Interviewer: The target is a cyclic nucleotide-binding domain-containing protein from Planctomycetota.

Its sequence is: MGEEGLLGRTYKDGDVIVAEGTESREMYVVQSGKVKVVKGGGNKETVLAVLNAGDIFGEMSLLDAKPRSATVKALGDARVLAIDHEMFLKRVRVDPMLALRVLRQMGQRIRMLNTKLSTTIDRLDTVPEELIELKKYLQAHDGA

The starting minibinder is: SEELLELVKEEQKDYAKNITDFLNGLRPASEDDEGWSNYLIIKAEYEKVMKKLNEVFDKRIKRIEEKMQ

A model of the two together, with the target as the first chain:
């Protein structure tokens, strides 16, 4: 009769789907609507990316032993499917295109790191102390 | 800045390990498995991702080393 649809959970504008610092090893698929990937809290929130239907997020938690590095919130009404690590691996064996999509998205994010870092380093080219202070900040806030 | 360079190199190693573990988790037990040809296609994409990772981090390391001169 056709495959059983896996329907994700619905979210309203501003709802937190993934909170920075959590240890969940799920990845997510945006089934409808949009989500935004943000860093920082309510005082000053930086939007790192906006993801649309068909996009995947949380895949780096499968690759990174560290807690979630950013918060993901619904941007308007959104439907998002959570896929745990074991279900993901089983689905890839049946549908290898899922793995290719994840790998291509990893490559795209790595490319975006290079672009964003190049801009940051260029702004810091004349003041190496800013790199030292950023490092101290990151070390002090690693959750010790 | 040597401490920053070490942190960047450790970050590269962490990314590389996690991406490689992702590929290894997909490897069929035998080359006779029906999934072997799909695995090789996925592995080819993995190699592209690893090349990009190394290119990105080589640039980051080089820029840090230039600032240390």
């Amino acid at each position: 009769m056709g495959e059983e649809g896996l329907l994700g959970r619905t979210y309203k504008d501003g709802d937190v789907i993934v909170a920075e610092g959590t240890e969940s090893r799920e990845m997510y698929v945006v089934q409808s609507g949009k989500v935004k990937v943000v860093k920082g809290g309510g005082n000053k929130e930086t939007v790192l990316a906006v993801l649309n239907a068909g996009d995947i997020f949380g895949e780096m938690s499968l690759l990174d032993a560290k807690p979630r590095s950013a918060t993901v919130k619904a941007l308007g009404d959104a439907r998002v499917l959570a896929i745990d690590h074991e279900m993901f691996l089983k689905r890839v064996r049946v549908d290898p295109m899922l793995a290719l999509r994840v790998l291509r998205q990893m490559g795209q994010r790595i490319r975006m790191l290079n672009t964003k870092l190049s801009t940051t380093i260029d702004r810091l080219d004349t003041v190496p102390e800013e790199l030292i202070e950023l490092k101290k900040y990151l070390q002090a806030h690693d959750g010790a | 800045s040597e401490e920053l360079l070490e942190l960047v190199k450790e970050e590269q190693k962490d990314y590389a390990k996690n991406i490689t573990d992702f590929l290894n988790g997909l490897r069929p037990a035998s080359e006779d498995d029906e999934g072997w040809s799909n695995y090789l296609i996925i592995k080819a994409e993995y190699e592209k991702v690893m090349k990009k990772l190394n290119e990105v981090f080589d640039k980051r390391i080089k820029r840090i080393e230039e600032k240390m001169q």

Designer: All structures and binding effects here are computed rather than measured, with each variant judged by a model's score for the interface.

Interviewer: The first variant has D14M, in the binder's first helix. How does it compare with the start?

Designer: It is superior by the score and becomes the running best. The start has no reliable predicted placement on the target, whereas this variant has one, with M14 just brushing target D64, K66 and D142. Such light contact suggests that the benefit may lie in removing a negative charge near two target aspartates.

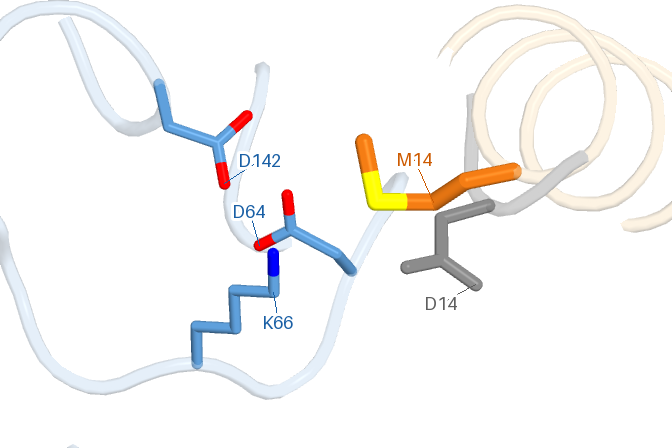
Binder substitution D14M beside target D64, K66 and D142, with the old side chain gray, the new one orange and target residues blue. Throughout, dashed lines are the polar contacts of just the one model drawn; only those that persist from model to model count as bonds in the text.

Interviewer: What about Y15I, at the neighboring position?

Designer: By the score it is far inferior, so tyrosine stays. Binder Y15 rests against target M60 and L113, and with isoleucine the model cannot place the binder with confidence. A shorter, branched side chain may be unable to fill the ring's space, despite being hydrophobic.

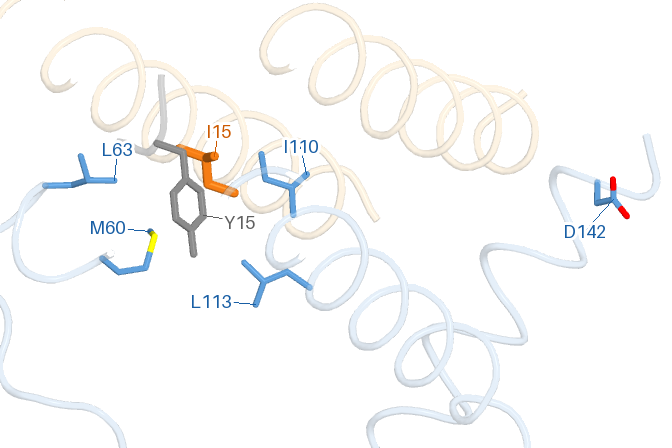
Binder substitution Y15I, with target M60, L63, I110, L113 and D142.

Interviewer: How does K67L fare, near the end of the binder's second helix?

Designer: That variant is far inferior and is dropped. Binder K67 only grazes target I121 and D122, yet leucine leaves the complex without a dependable arrangement. Those faint contacts do not explain so large an effect.

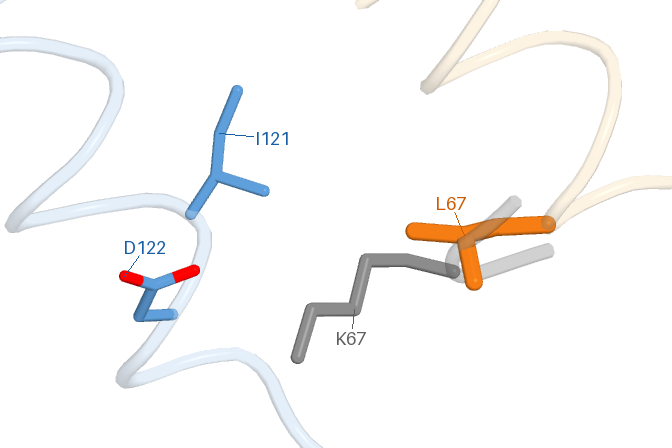
Binder substitution K67L, laid onto the earlier design's pose near target I121 and D122.

Interviewer: D21K reverses a charge in the first helix. What happens?

Designer: The result is far superior by the score, and K21 joins M14 in the running best. The aspartate has no consistent partner, while the lysine forms a salt bridge with D64 in a target loop. It also comes near the positive charge of target K66, but pairing with D64 apparently outweighs that repulsion.

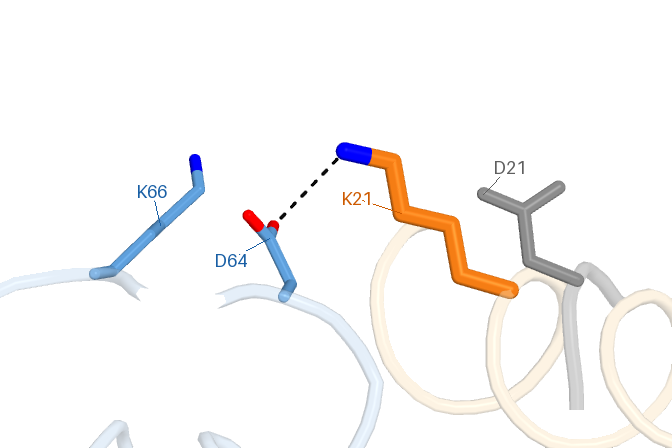
Binder substitution D21K, with target D64 and K66.

Interviewer: And Y15D together with F22M, both in the first helix?

Designer: The pair is far inferior, and neither is kept. In the running best, binder Y15 lies against target L113 and L138, while binder F22 nestles among target L63, F88, A99, V102 and L103. The variant has no convincing docked structure. Putting a charge beside leucines could hurt, as could removing a ring from a hydrophobic pocket, and these effects cannot be separated here.

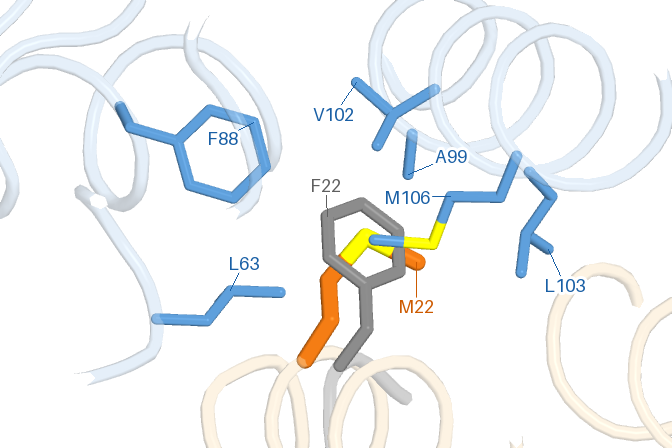
Binder substitution F22M among target L63, F88, A99, V102, L103 and M106.

Interviewer: What does L26I do, toward the end of that helix?

Designer: It makes the design far inferior by the score, so leucine remains. Binder L26 touches target F88 and V92, but with isoleucine the binder's placement becomes uncertain. The two side chains are the same size, which points to shape: isoleucine branches next to the backbone and may fit poorly here.

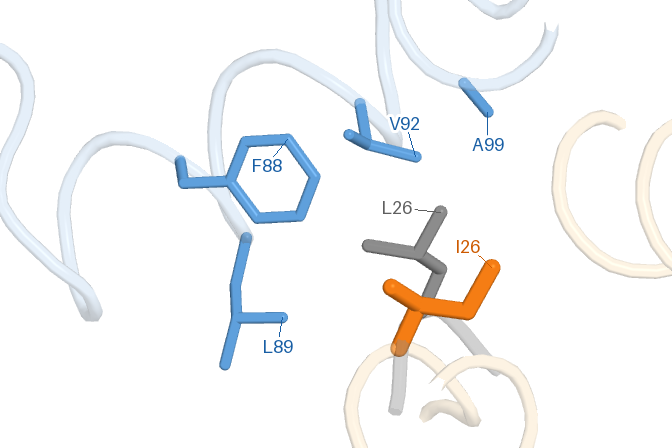
Binder substitution L26I, with target F88, L89, V92 and A99.

Interviewer: The next variant combines E45R and K67W in the second helix. Where does it rank?

Designer: It is far inferior to the running best, which stands. Binder E45 lies along target L100, L103 and R104, and binder K67 now hydrogen bonds to the backbone of target I121. With both replaced, no trustworthy pose emerges. Arginine might repel target R104, and tryptophan might forfeit the hydrogen bond, but either could be responsible.

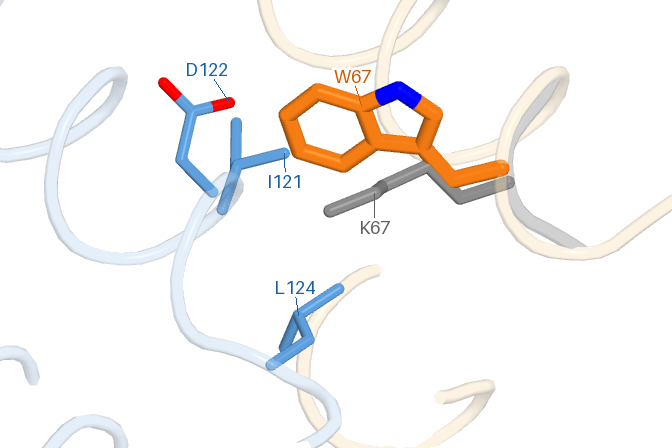
Binder substitution K67W, laid onto the earlier design's pose near target I121, D122 and L124.

Interviewer: How about E3D, at the start of the first helix?

Designer: The score rates it inferior, and it is not carried forward. Binder E3 touches target L131 and makes a salt bridge with target K135, while aspartate holds no lasting contact, probably because it is one carbon shorter. Elsewhere, binder R63 trades its contact with target I121 for a hydrogen bond to target S118.

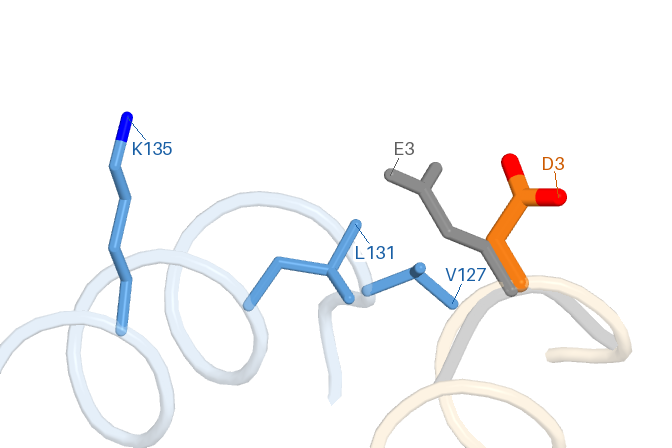
Binder substitution E3D, with target V127, L131 and K135.

Interviewer: What comes of V49A, midway along the second helix?

Designer: Alanine is far inferior by the score, so valine is retained. Binder V49 fits against target L103 and G107, and the variant cannot be docked reliably. Glycine has no side chain, so it likely leaves a hollow in the target helix that valine fills and alanine cannot.

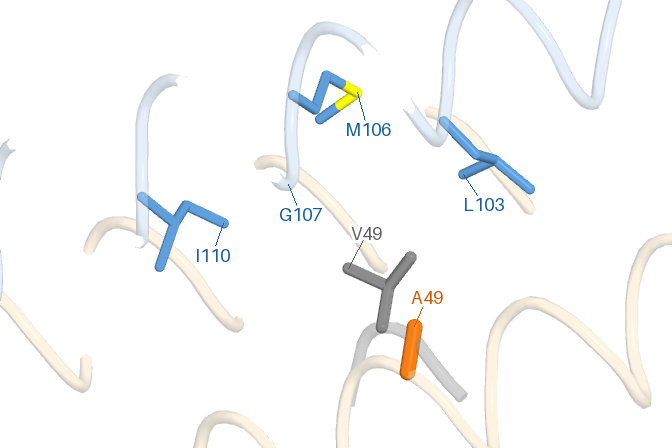
Binder substitution V49A, facing target L103, M106, G107 and I110.

Interviewer: What about E11N in the first helix along with R63E in the second?

Designer: This variant is superior by the score, and both substitutions enter the running best. Binder N11 touches target L138 just as the glutamate does. Binder E63 keeps the arginine's contact with target I121, although it brings a negative charge close to target D122. The contacts offer no clear reason for the gain, and neither substitution can be credited alone.

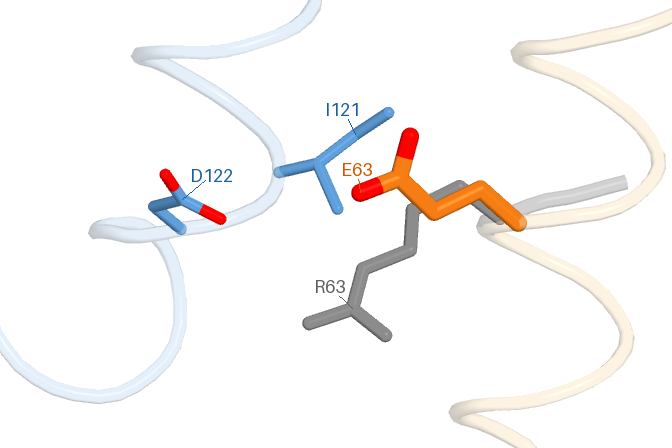
Binder substitution R63E, with target I121 and D122.

Interviewer: And if that new glutamate is shortened, with E63D?

Designer: The two are about level, so E63 stays. Aspartate still touches target I121 and avoids the close approach to target D122. Since that relief brings no evident benefit, the repulsion is probably a minor cost.

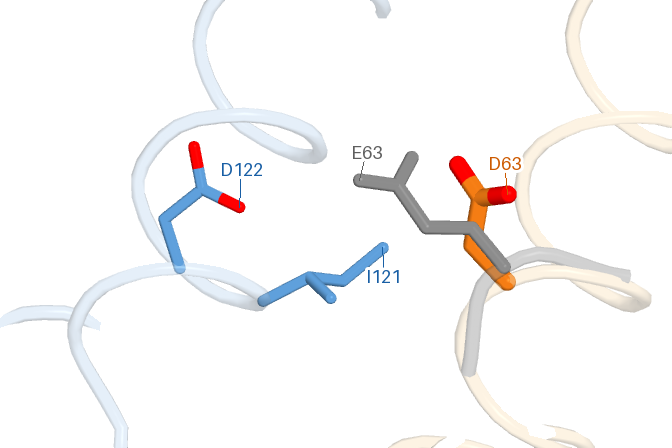
Binder substitution E63D, with target I121 and D122.

Interviewer: K52E reverses a charge in the second helix. How does it do?

Designer: The score is essentially unchanged, and the running best keeps lysine. Binder K52 lies against target R111, and glutamate preserves that contact while adding a salt bridge. An extra ion pair need not improve predicted binding, perhaps because the charges give up favorable interactions with water to form it.

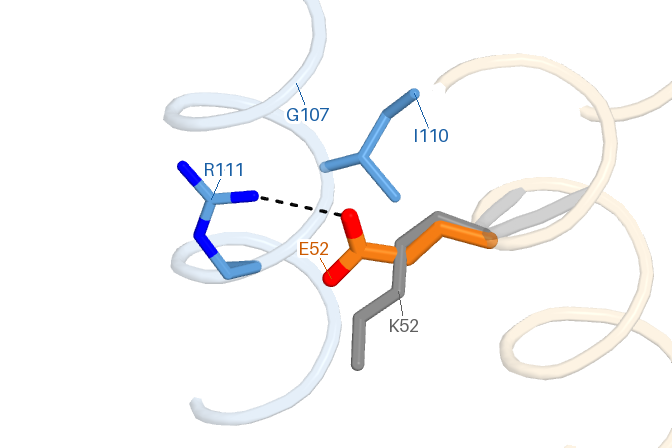
Binder substitution K52E, with target G107, I110 and R111.

Interviewer: Back in the first helix, what is the effect of L7I?

Designer: It is neither superior nor inferior to any clear degree, and L7 stays. Leucine meets target L134, K135 and L138, whereas isoleucine meets target L131 and K135. This stretch of target helix seems to offer more than one resting place for a hydrophobic side chain.

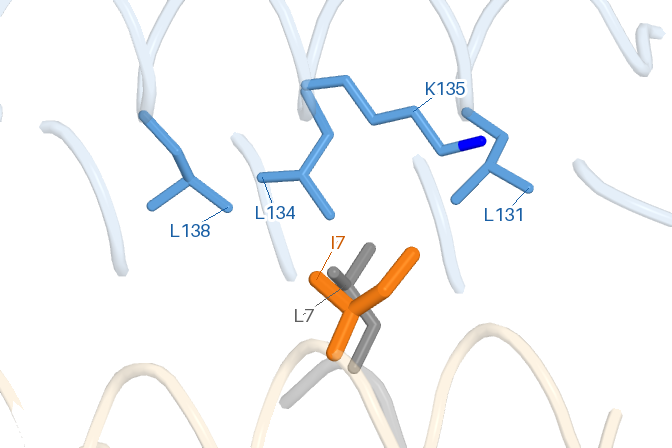
Binder substitution L7I, along target L131, L134, K135 and L138.

Interviewer: Position 26 comes up again with L26F. What is the outcome?

Designer: It roughly ties with the running best and is not adopted. Binder L26 here contacts target L63 and F88, while phenylalanine spreads over target F88, L89, V92 and A99. The site has room for a ring without rewarding it. That fits the idea that isoleucine's trouble is its early branch, which neither leucine nor phenylalanine has.

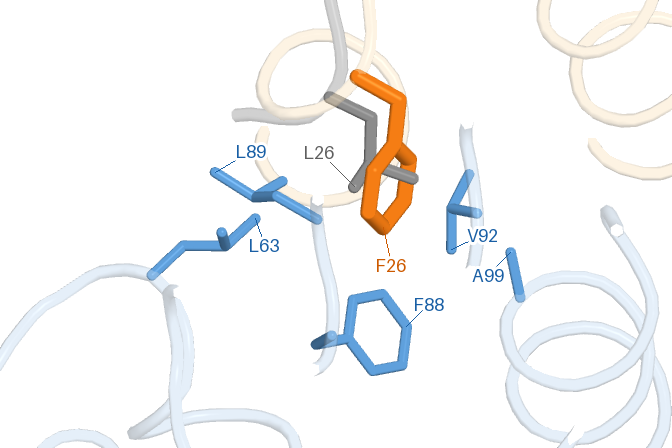
Binder substitution L26F, with target L63, F88, L89, V92 and A99.

Interviewer: How does Y15S in the first helix fare with N38F in the second?

Designer: Together they are inferior by the score, and both are set aside. Serine loses the tyrosine's contact with target L113. Binder N38 hydrogen bonds to the backbone of target V92 and R93, which a phenylalanine side chain cannot do, although it still touches target P96. Binder I42 also loses its contact with that proline. Either substitution could account for the decline.

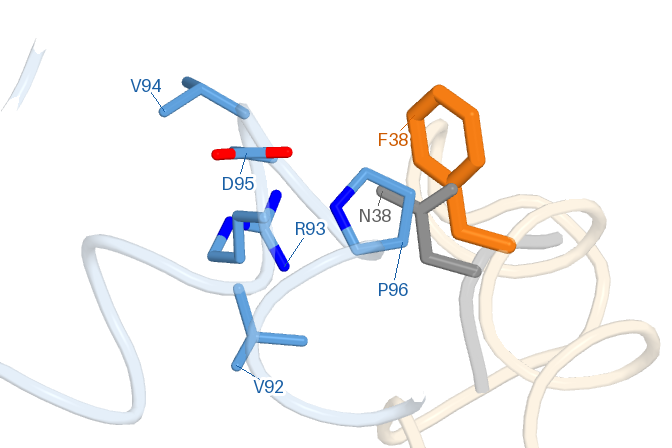
Binder substitution N38F, with target V92, R93, V94, D95 and P96.

Interviewer: Suppose L26F is paired with E34D, in the loop between the binder's helices?

Designer: That comes out about even, leaving the running best as it is. Binder F26 again gives up target L63, keeps F88 and reaches L89, V92 and A99. Binder D34 maintains the glutamate's salt bridge with target R93. Unlike position 3, this position appears to tolerate a shorter acid, possibly because a loop can adjust.

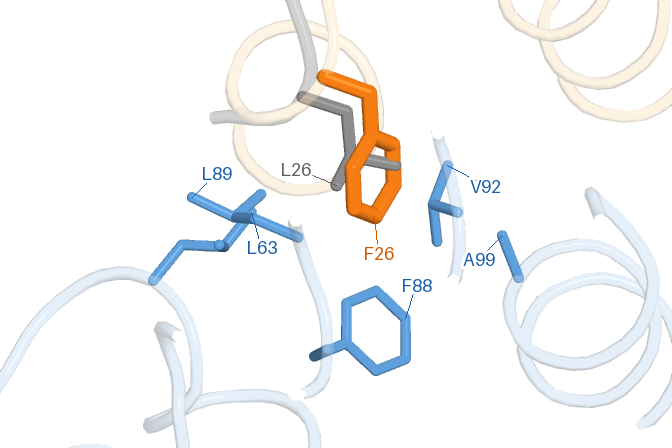
Binder substitution L26F in the paired variant, with target L63, F88, L89, V92 and A99.

Interviewer: F22Y adds a hydroxyl to a ring in the first helix. What follows?

Designer: By the score the two are comparable, so F22 is kept. Both rings sit among target F88, A99, V102, L103 and M106. Tyrosine adds a hydrogen bond to the backbone of target A99, and binder I42 gains contact with target L100. The new bond may only repay the cost of burying a polar group.

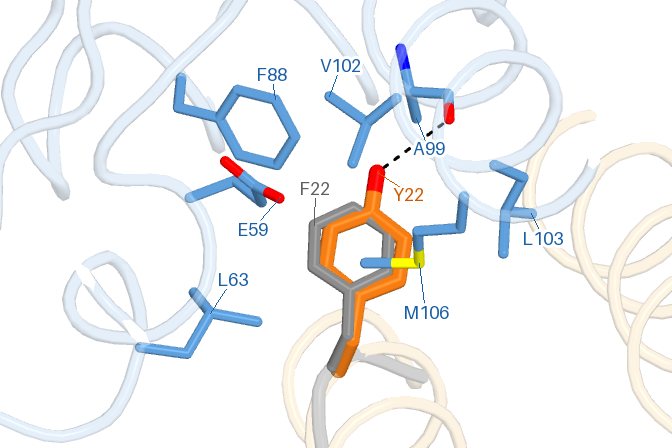
Binder substitution F22Y, with target residues including F88, A99, V102, L103 and M106.

Interviewer: And E45Y, in the second helix?

Designer: It is far inferior by the score, and glutamate stays. Both side chains lie against target L100, L103 and R104, but only glutamate forms a salt bridge with R104. The variant also loses the bridge from binder E34 to target R93 and the contact of binder V49 with target G107. The missing charge probably matters, and the bulky ring may shift the binder as well.

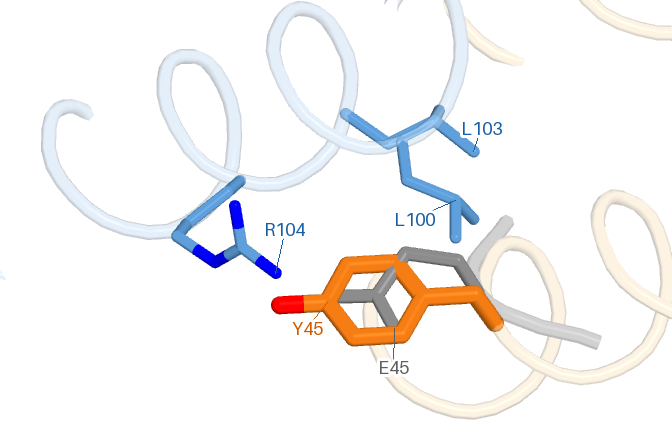
Binder substitution E45Y, with target L100, L103 and R104.

Interviewer: Which design is best overall?

Designer: The one carrying E11N, D14M, D21K and R63E. It is far superior to the start by the score, and its interface is predicted with confidence.

Its sequence is: SEELLELVKENQKMYAKNITKFLNGLRPASEDDEGWSNYLIIKAEYEKVMKKLNEVFDKRIKEIEEKMQ

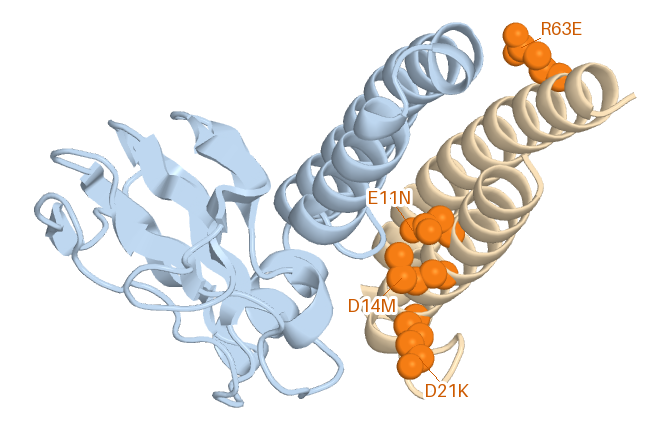
The whole final complex, with the target pale blue, the binder pale orange and the side chains that differ from the start as orange spheres.

Interviewer: So what does this target want from a binder?

Designer: The predictions favor well-fitted hydrophobic side chains along the target's helices. That means an aromatic ring at binder position 22, in the pocket around target F88, A99 and L103, with leucine or phenylalanine nearby at 26. It also means tyrosine at binder position 15, against target L113, and valine at 49, over target G107.

Around that core, they favor particular charge pairs: binder K21 with target D64, binder E45 with target R104, and binder E3 with target K135. Methionine is preferred to aspartate at binder position 14, and N11 with E63 helps as a pair. Binder N38 and K67 hydrogen bond to the target backbone and seem worth keeping, though N38 is never changed alone. Binder positions 7, 34, 52 and 63 allow some latitude.

For predicted binding, avoid aspartate facing the target's D64 loop, isoleucine at binder position 15 or 26, shorter side chains at 3 or 49, and giving up the acid at 45. An added salt bridge, hydrogen bond or larger ring is not enough in itself to make a superior design.